# Nanobody substitutions against a BrnT family toxin

A tyrosine projects from a helix of the target, a BrnT family toxin from an unclassified Thioalkalivibrio, and is the only aromatic residue in the site. The binder, a 124-residue nanobody, reaches across both this helix and a neighbouring strand.

Target sequence: MELKMNDSTGERRSVLEIRDEDEGVWIRVIKRVHDYQIIVFDLNSQNEVGRVSRRRRKAAFDYARACVA

Starting nanobody: QVQLVESGGGLVQAGGSLTLSCVASGRNIRRYTIGWFRQAPGKEREFVAAIQWADGVTNYADSVKGRFTISRDDAKNTVYLQMNSLKPEETAVYYCAANFGSDTLRLPGSYDYWGQGTQVTVSS

Predicted starting complex, target first:
């Protein structure tokens, strides 16, 4: 789900993106009204392969970074 | 690409404790949710507990809350299920399962990789 953006355009945008070419994964963190959504996309199959939510920004960022560490 | 091996099952008296282990191998295991399920003869697989490996967030079936604890050891690539105050009706084969991170943790169909299972027998 795309959430309301909080930049000058007002469009929903990721607040963190991690692209790991070696693992073939693209991770986005999307700010939503009450939480953050982490979306994991497999670049090789071109499919979403993971989607979790966290209420706090730090928890969402930590999750995203841990997925590629 | 992910392999799971359970161990630690056995015979235990009602009210006793047992720790199950799930050794996971595979690339980027930190992107996975690891779940424990159990299946008694003639019954469907039942969700027990899950942990999202990346940040350690857990989820428990209501029937085991307060008695079971799921945890992980990153250095050993192992997920543990500590089971306390065991009941005879918890006799089952316990399975470790894995899938990429998801908030859909309780459904067996959400998991792509499964171990062979370990038998837990709780005698009255």
């Amino acid at each position: 789900m795309e959430l309301k953006m909080n930049d000058s355009t007002g469009e929903r945008r990721s607040v963190l993106e991690i692209r790991d070419e070696d693992e073939g994964v693209w991770i986005r963190v999307i700010k939503r009204v009450h939480d953050y959504q982490i979306i994991v996309f497999d670049l090789n199959s071109q499919n979403e392969v993971g989607r979790v939510s966290r209420r706090r920004r730090k928890a969402a960022f930590d999750y995203a970074r841990a997925c590629v560490a | 690409q992910v392999q799971l091996v359970e161990s630690g099952g056995g015979l235990v008296q009602a009210g006793g404790s047992l720790t199950l282990s799930c050794v996971a191998s595979g690339r980027n295991i930190r992107r996975y949710t690891i779940g424990w399920f159990r299946q008694a003869p003639g019954k469907e697989r039942e969700f027990v507990a899950a942990i999202q490996w990346a940040d350690g967030v857990t989820n428990y079936a209501d029937s085991v809350k307060g008695r079971f604890t799921i945890s992980r050891d990153d250095a050993k690539n192992t997920v543990y299920l500590q089971m306390n105050s065991l009941k005879p009706e918890e006799t089952a084969v316990y399975y470790c399962a894995a899938n990429f991170g998801s908030d859909t943790l309780r459904l067996p169909g959400s998991y792509d990789y499964w171990g062979q299972g370990t038998q837990v027998t709780v005698s009255s």

Every structure and binding outcome here comes from computation, not experiment. Residues are numbered sequentially along each chain, without an antibody numbering scheme.

At the start, R31 in the binder's CDR1 rests against target V25 and C67. In CDR2, A54 sits on target Y63 and A66, while Q52, D55 and V57 gather around target R54. In CDR3, F100, G101 and D103 follow the target strand from V49 to S53. Each variant is built on and compared with the template, meaning the best design so far.

## G101E/S102T

With G101E/S102T in place, predicted binding falls. In the template, binder G101 makes a main-chain hydrogen bond with the backbone of target R51, and binder S102 only grazes target R51 and V52. The variant has no reliable placement, so its contacts are unknown. Glutamate may be hard to accommodate where the backbones meet, but its effect cannot be separated from the threonine's. The starting design remains the template.

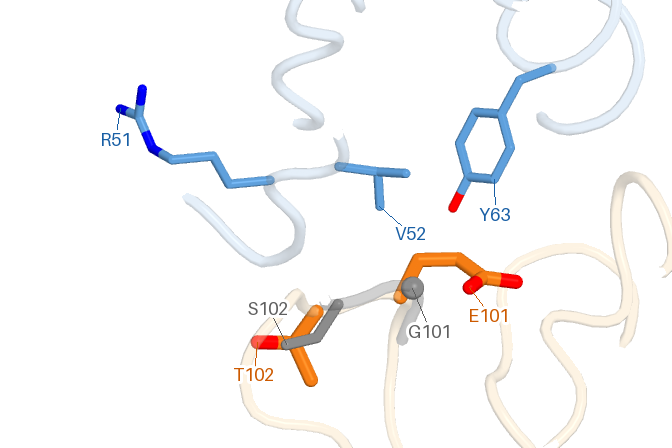
G101E/S102T near target R51, V52 and Y63, with old side chains in gray, new ones in orange and target residues in blue. Dashes in these pictures mark polar contacts in a single prediction; the text counts only contacts that most of the models share.

## R30S/G101A

The R30S/G101A variant is classed as affinity-enhancing in the prediction. Binder A101 keeps the backbone hydrogen bond to target R51. Binder position 30 stays peripheral, trading a faint touch on target A66 and A69 for one on C67, while binder R31 stops leaning on C67.

These contacts do not explain the gain. Alanine is less flexible than glycine and may steady CDR3 against the strand with little added bulk, though neither substitution is tested alone. Both enter the template.

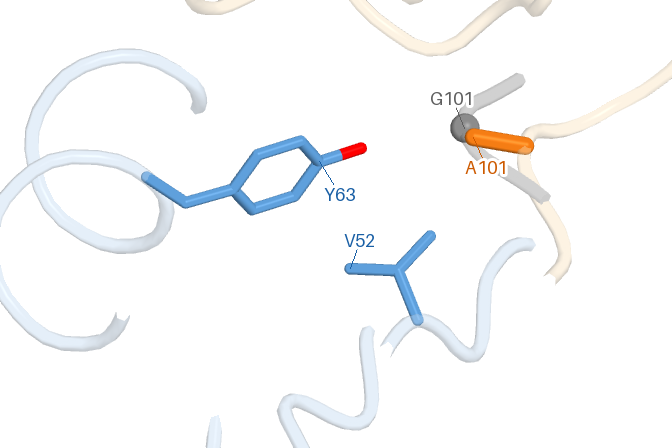
G101A with target V52 and Y63.

## V57D

Against the target, V57D makes for a worse predicted binder. Binder V57 lies against target R54, and aspartate does the same without forming a salt bridge. A likely reading is that valine suits the arginine's hydrocarbon stem, whereas a carboxylate gives up some hydration for little return. Placing opposite charges close together does not ensure that they pair. The template keeps V57.

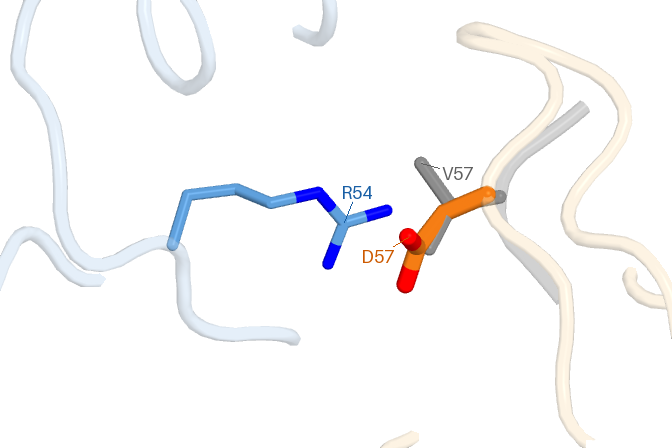
V57D beside target R54.

## D55M/F100M

With D55M/F100M in place, modelled binding falls sharply. In the template, binder D55 forms a salt bridge with target R54 and rests on Y63, while binder F100 covers target V49. No dependable complex emerges for the variant. Methionine cannot supply aspartate's charge, so losing the salt bridge is a plausible cause, although the change in CDR3 may contribute. Neither substitution is kept.

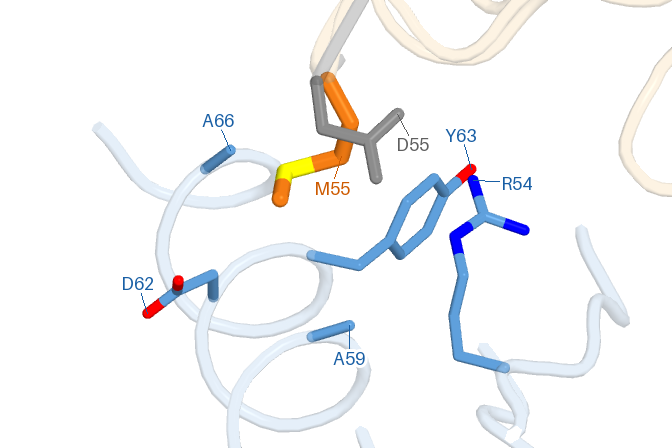
D55M, overlaid on the template's pose, with target R54, D62, Y63 and A66.

## Q52Y

Q52Y is predicted to be strongly affinity-enhancing. The binder's glutamine offers a hydrogen bond to target R54, and tyrosine exchanges it for packing against target V52, R54 and Y63. The broad ring probably fills the space between strand and helix, where a valine, a flat guanidinium group and another ring all make suitable partners.

CDR1 also gains contacts: binder S30 hydrogen-bonds to the backbone of target C67, and binder R31 forms a salt bridge with target D42. The improvement belongs to this one substitution, though part of it may be indirect. Y52 joins the template.

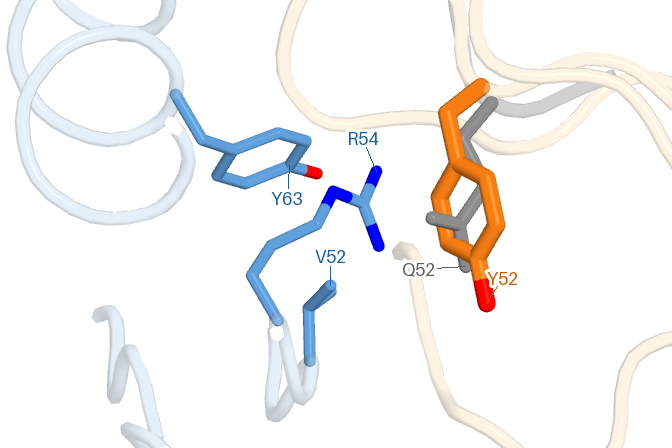
Q52Y among target V52, R54 and Y63.

## R31Y/Y52F/F100I/A101V

R31Y/Y52F/F100I/A101V makes for a far worse binder in the model. The template's R31 hydrogen-bonds to the backbone of target E23, lies on V25 and pairs with D42, and tyrosine removes the charge needed for that pairing. The binder also loses the hydroxyl of Y52 and acquires branched side chains at 100 and 101, facing target V49 and R51. The variant cannot be placed with confidence, and no single substitution can be blamed. The template stands.

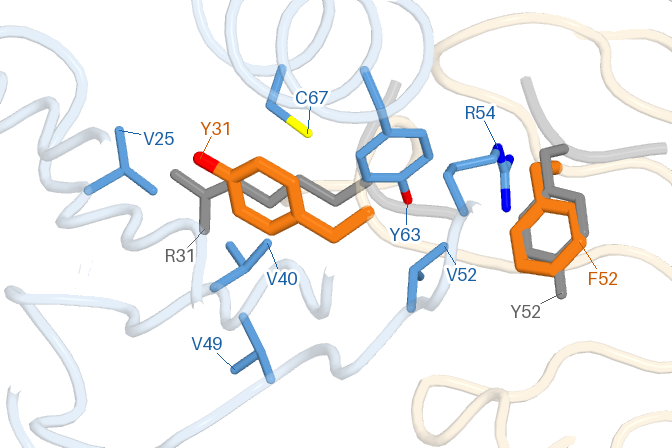
R31Y and Y52F with target residues including V25, V52, R54 and Y63.

## Y52L/S102R

With Y52L/S102R in place, computed binding drops steeply. Binder L52 still reaches target V52 but loses the tyrosine's contacts with R54 and Y63. Binder R102 skims the target from E48 to V52 without gripping it. Meanwhile binder R31 gives up its salt bridge to target D42 and gains a hydrogen bond to the backbone of C67.

The reduced coverage at binder position 52 is the likeliest cause, suggesting that hydrophobicity alone is insufficient there, but the new arginine may share responsibility. Both substitutions are dropped.

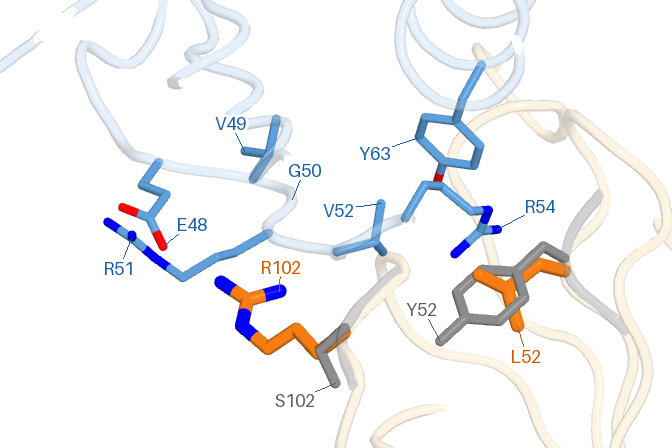
Y52L/S102R with the target stretch from E48 to V52, plus R54 and Y63.

## R31V/A54Y

The prediction classes R31V/A54Y as strongly affinity-reducing. Valine cannot reproduce the polar links from binder R31 to target E23 and D42. Binder A54 already lies against target Y63 and A66, so a tyrosine may crowd the helix. Both explanations rest on the template's contacts, since the variant's position on the target is uncertain. The template is unchanged.

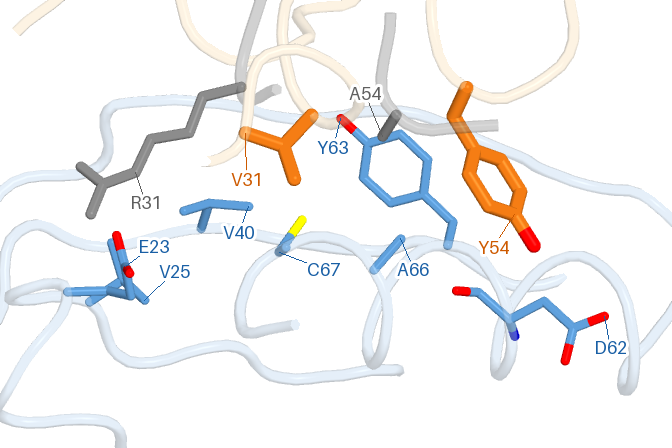
R31V/A54Y near target E23, V25, Y63 and A66.

## A54V/D55S

Against the target, A54V/D55S is expected to make a much worse binder. Valine adds bulk where binder A54 meets the helix, and serine removes the charge that pairs binder D55 with target R54. The model finds no convincing arrangement for the complex. Either change could unseat CDR2, and neither is carried forward.

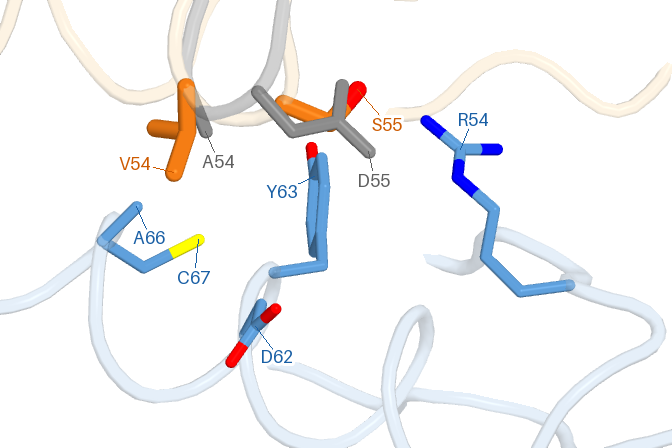
A54V/D55S, superimposed on the template's pose, with target R54, Y63 and A66.

## R31E/A54I/D55R/D103Y

With R31E/A54I/D55R/D103Y in place, predicted binding falls a long way. In the template's geometry, the charge reversals would put binder E31 near target D42 and binder R55 near target R54, both potentially repulsive. Isoleucine enlarges binder position 54. Tyrosine replaces binder D103, which nestles against target V52 and S53 and hydrogen-bonds to the side chain and backbone of S53. Without a trustworthy pose, these remain possible causes only. The template stays as it is.

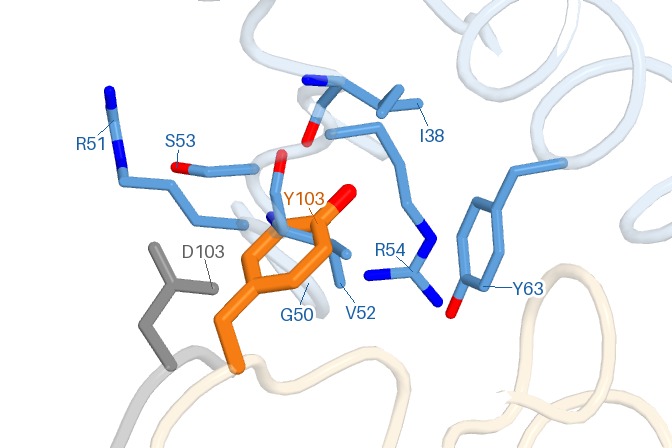
D103Y, laid onto the template's pose, with target R51, V52, S53 and R54.

## R31M/Y52W/A54S/D55H

R31M/Y52W/A54S/D55H is computed to be strongly affinity-reducing. The binder loses the charged side chains that pair with target D42 and R54. It also presents a larger ring at position 52, and a hydroxyl at 54 where alanine met target Y63 and A66. No clear binding geometry results. The missing salt bridges could account for the decline, so this variant says little about tryptophan or serine individually. None of the substitutions is retained.

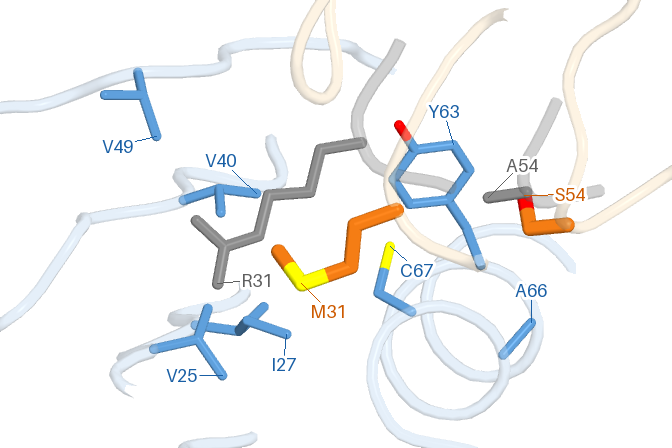
R31M and A54S with target residues including V25, Y63, A66 and C67.

## L107V

L107V makes for an essentially unchanged binder in the prediction. Neither leucine nor valine at this CDR3 position has a lasting contact with the target, which fits the neutral result. Binder R31 loses its packing against target V25 at no evident cost. The template keeps L107.

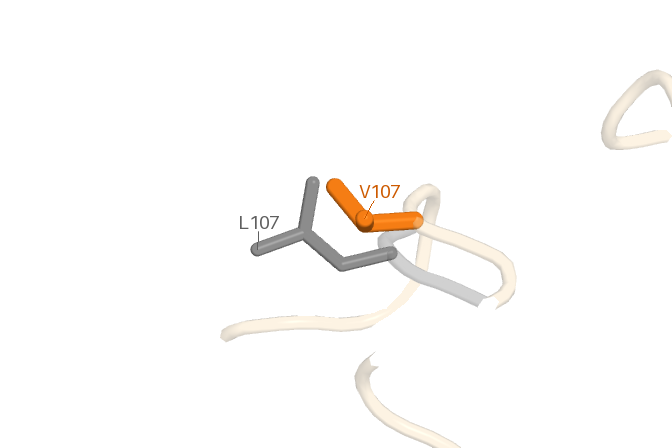
L107V, with no target residue close enough to draw.

## N28T/S30R/F100P/D112S

With N28T/S30R/F100P/D112S in place, modelled binding rises. Binder R30 lies against target A66 and C67, replacing the serine's hydrogen bond to the C67 backbone. Binder R31 changes partners: it leaves target V25, D42 and the backbone of E23, forms a salt bridge with the E23 side chain, and both rests on C67 and hydrogen-bonds to its backbone.

Binder T28 loses the asparagine's marginal contact with target E23, P100 only brushes target V49, and position 112 has no steady contact before or after. A closer fit of CDR1 around the helix end may explain the gain, and proline may stiffen CDR3, but no contribution is isolated. All four substitutions enter the template.

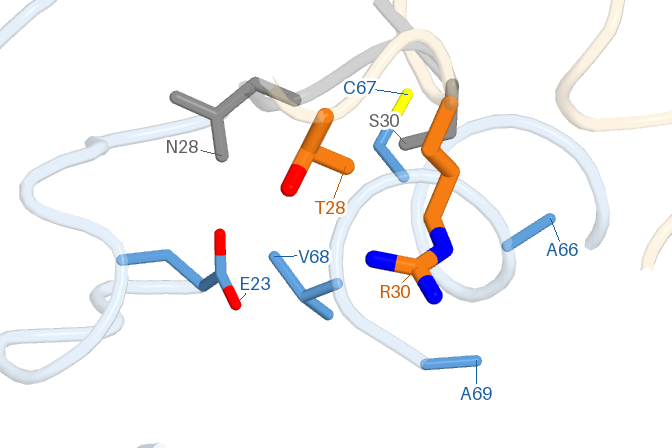
S30R and N28T with target E23 and A66 through A69.

## A54R

A54R is classed as strongly affinity-reducing by the model. The binder's small methyl group against target Y63 and A66 becomes a long, charged side chain, and the complex is no longer reliably predicted. This time position 54 changes alone. Crowding against the helix is a reasonable inference, consistent with the earlier variants carrying tyrosine, valine or isoleucine, and the added charge may also matter. Alanine stays.

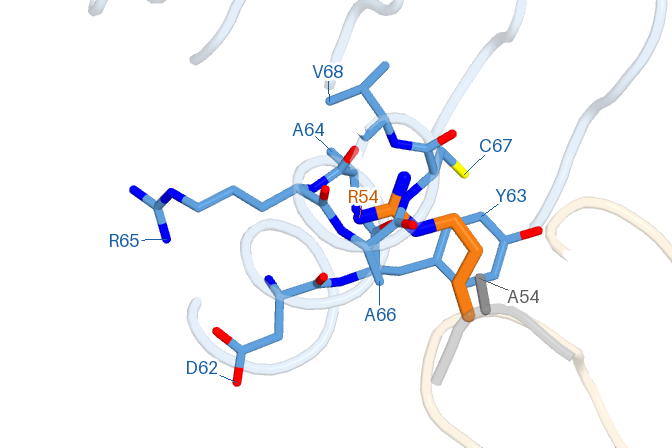
Binder A54R, overlaid on the template's pose, beside target D62 through V68.

## R30Y/R31K/A54Y/S102L

Against the target, R30Y/R31K/A54Y/S102L makes for a far worse predicted binder. Both binder arginines around target C67 are replaced, although lysine preserves a charge that could pair with target E23. Leucine replaces the lightly engaged binder S102, and position 54 again receives a large ring. That ring is a natural suspect, but the variant's placement is unresolved and the other changes may contribute. The template is retained.

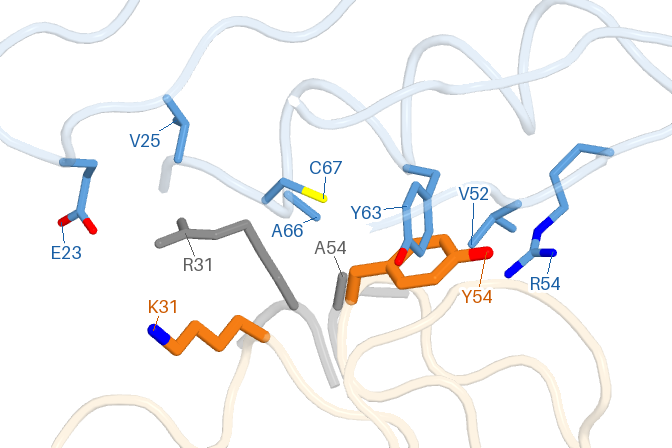
R31K and A54Y, superimposed on the template's pose, with target E23, Y63, A66 and C67.

## R30M/R31N

With R30M/R31N in place, computed binding falls. Binder M30 keeps contact with target C67 but loses A66. Binder N31 still touches C67 and finds a hydrogen bond to the backbone of target V49, but the salt bridge to E23 and the bond to the C67 backbone are gone. The shorter, neutral side chains seem less able to span the target's acidic loop and helix end. Neither is adopted.

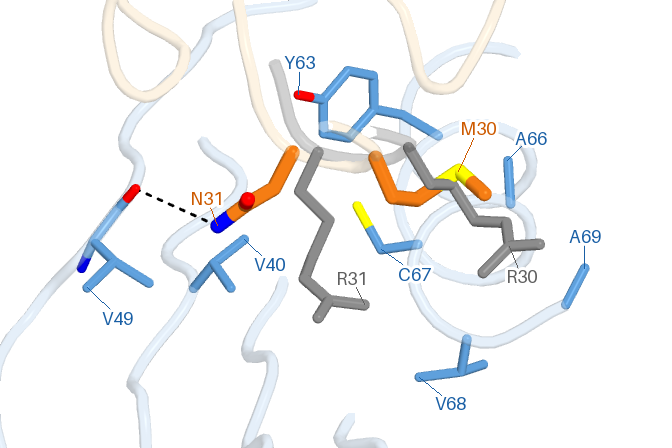
R30M/R31N with target residues including V49, A66 and C67.

## The resulting design

The best design carries N28T/Q52Y/F100P/G101A/D112S, with position 30 back at its original arginine. It is predicted to bind far better than the starting nanobody, and its interface is modelled with confidence.

Final sequence: QVQLVESGGGLVQAGGSLTLSCVASGRTIRRYTIGWFRQAPGKEREFVAAIYWADGVTNYADSVKGRFTISRDDAKNTVYLQMNSLKPEETAVYYCAANPASDTLRLPGSYSYWGQGTQVTVSS

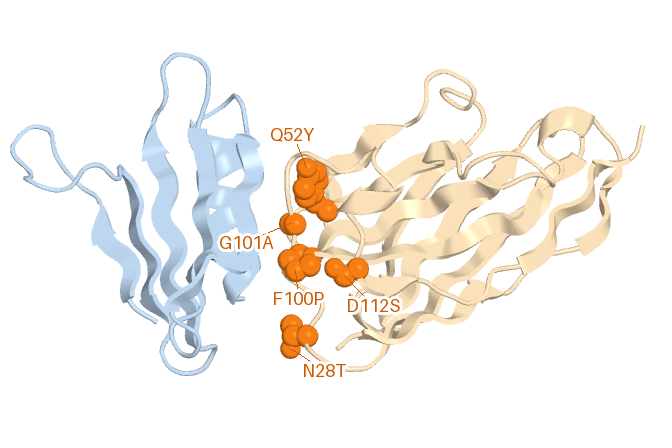
The whole final complex, with the target in pale blue, the binder in pale orange and side chains that differ from the start as orange spheres.

## What this target wants from a binder

The predictions favor a CDR2 fitted closely around target R54 and Y63. Tyrosine at binder position 52 has the clearest support, covering both residues along with target V52. Around it, the favored binder residues are a small alanine at 54 against the helix, an aspartate at 55 to pair with target R54, and a nonpolar valine at 57.

In CDR1, the predictions favor arginine at 31, able to reach target E23 or D42. Arginine at binder position 30 fits against target A66 and C67, although serine also appears in improved designs. In CDR3, they favor a small residue at 101 that preserves the backbone bond to target R51, and every template retains binder D103 against target S53. An aromatic at binder position 100 appears dispensable.

The predictions directly disfavor arginine at binder position 54 and aspartate at 57. Combined substitutions also argue, less specifically, against other bulky residues at 54, leucine at 52, side chains larger than alanine at 101, and removing or reversing the charges at 31 and 55.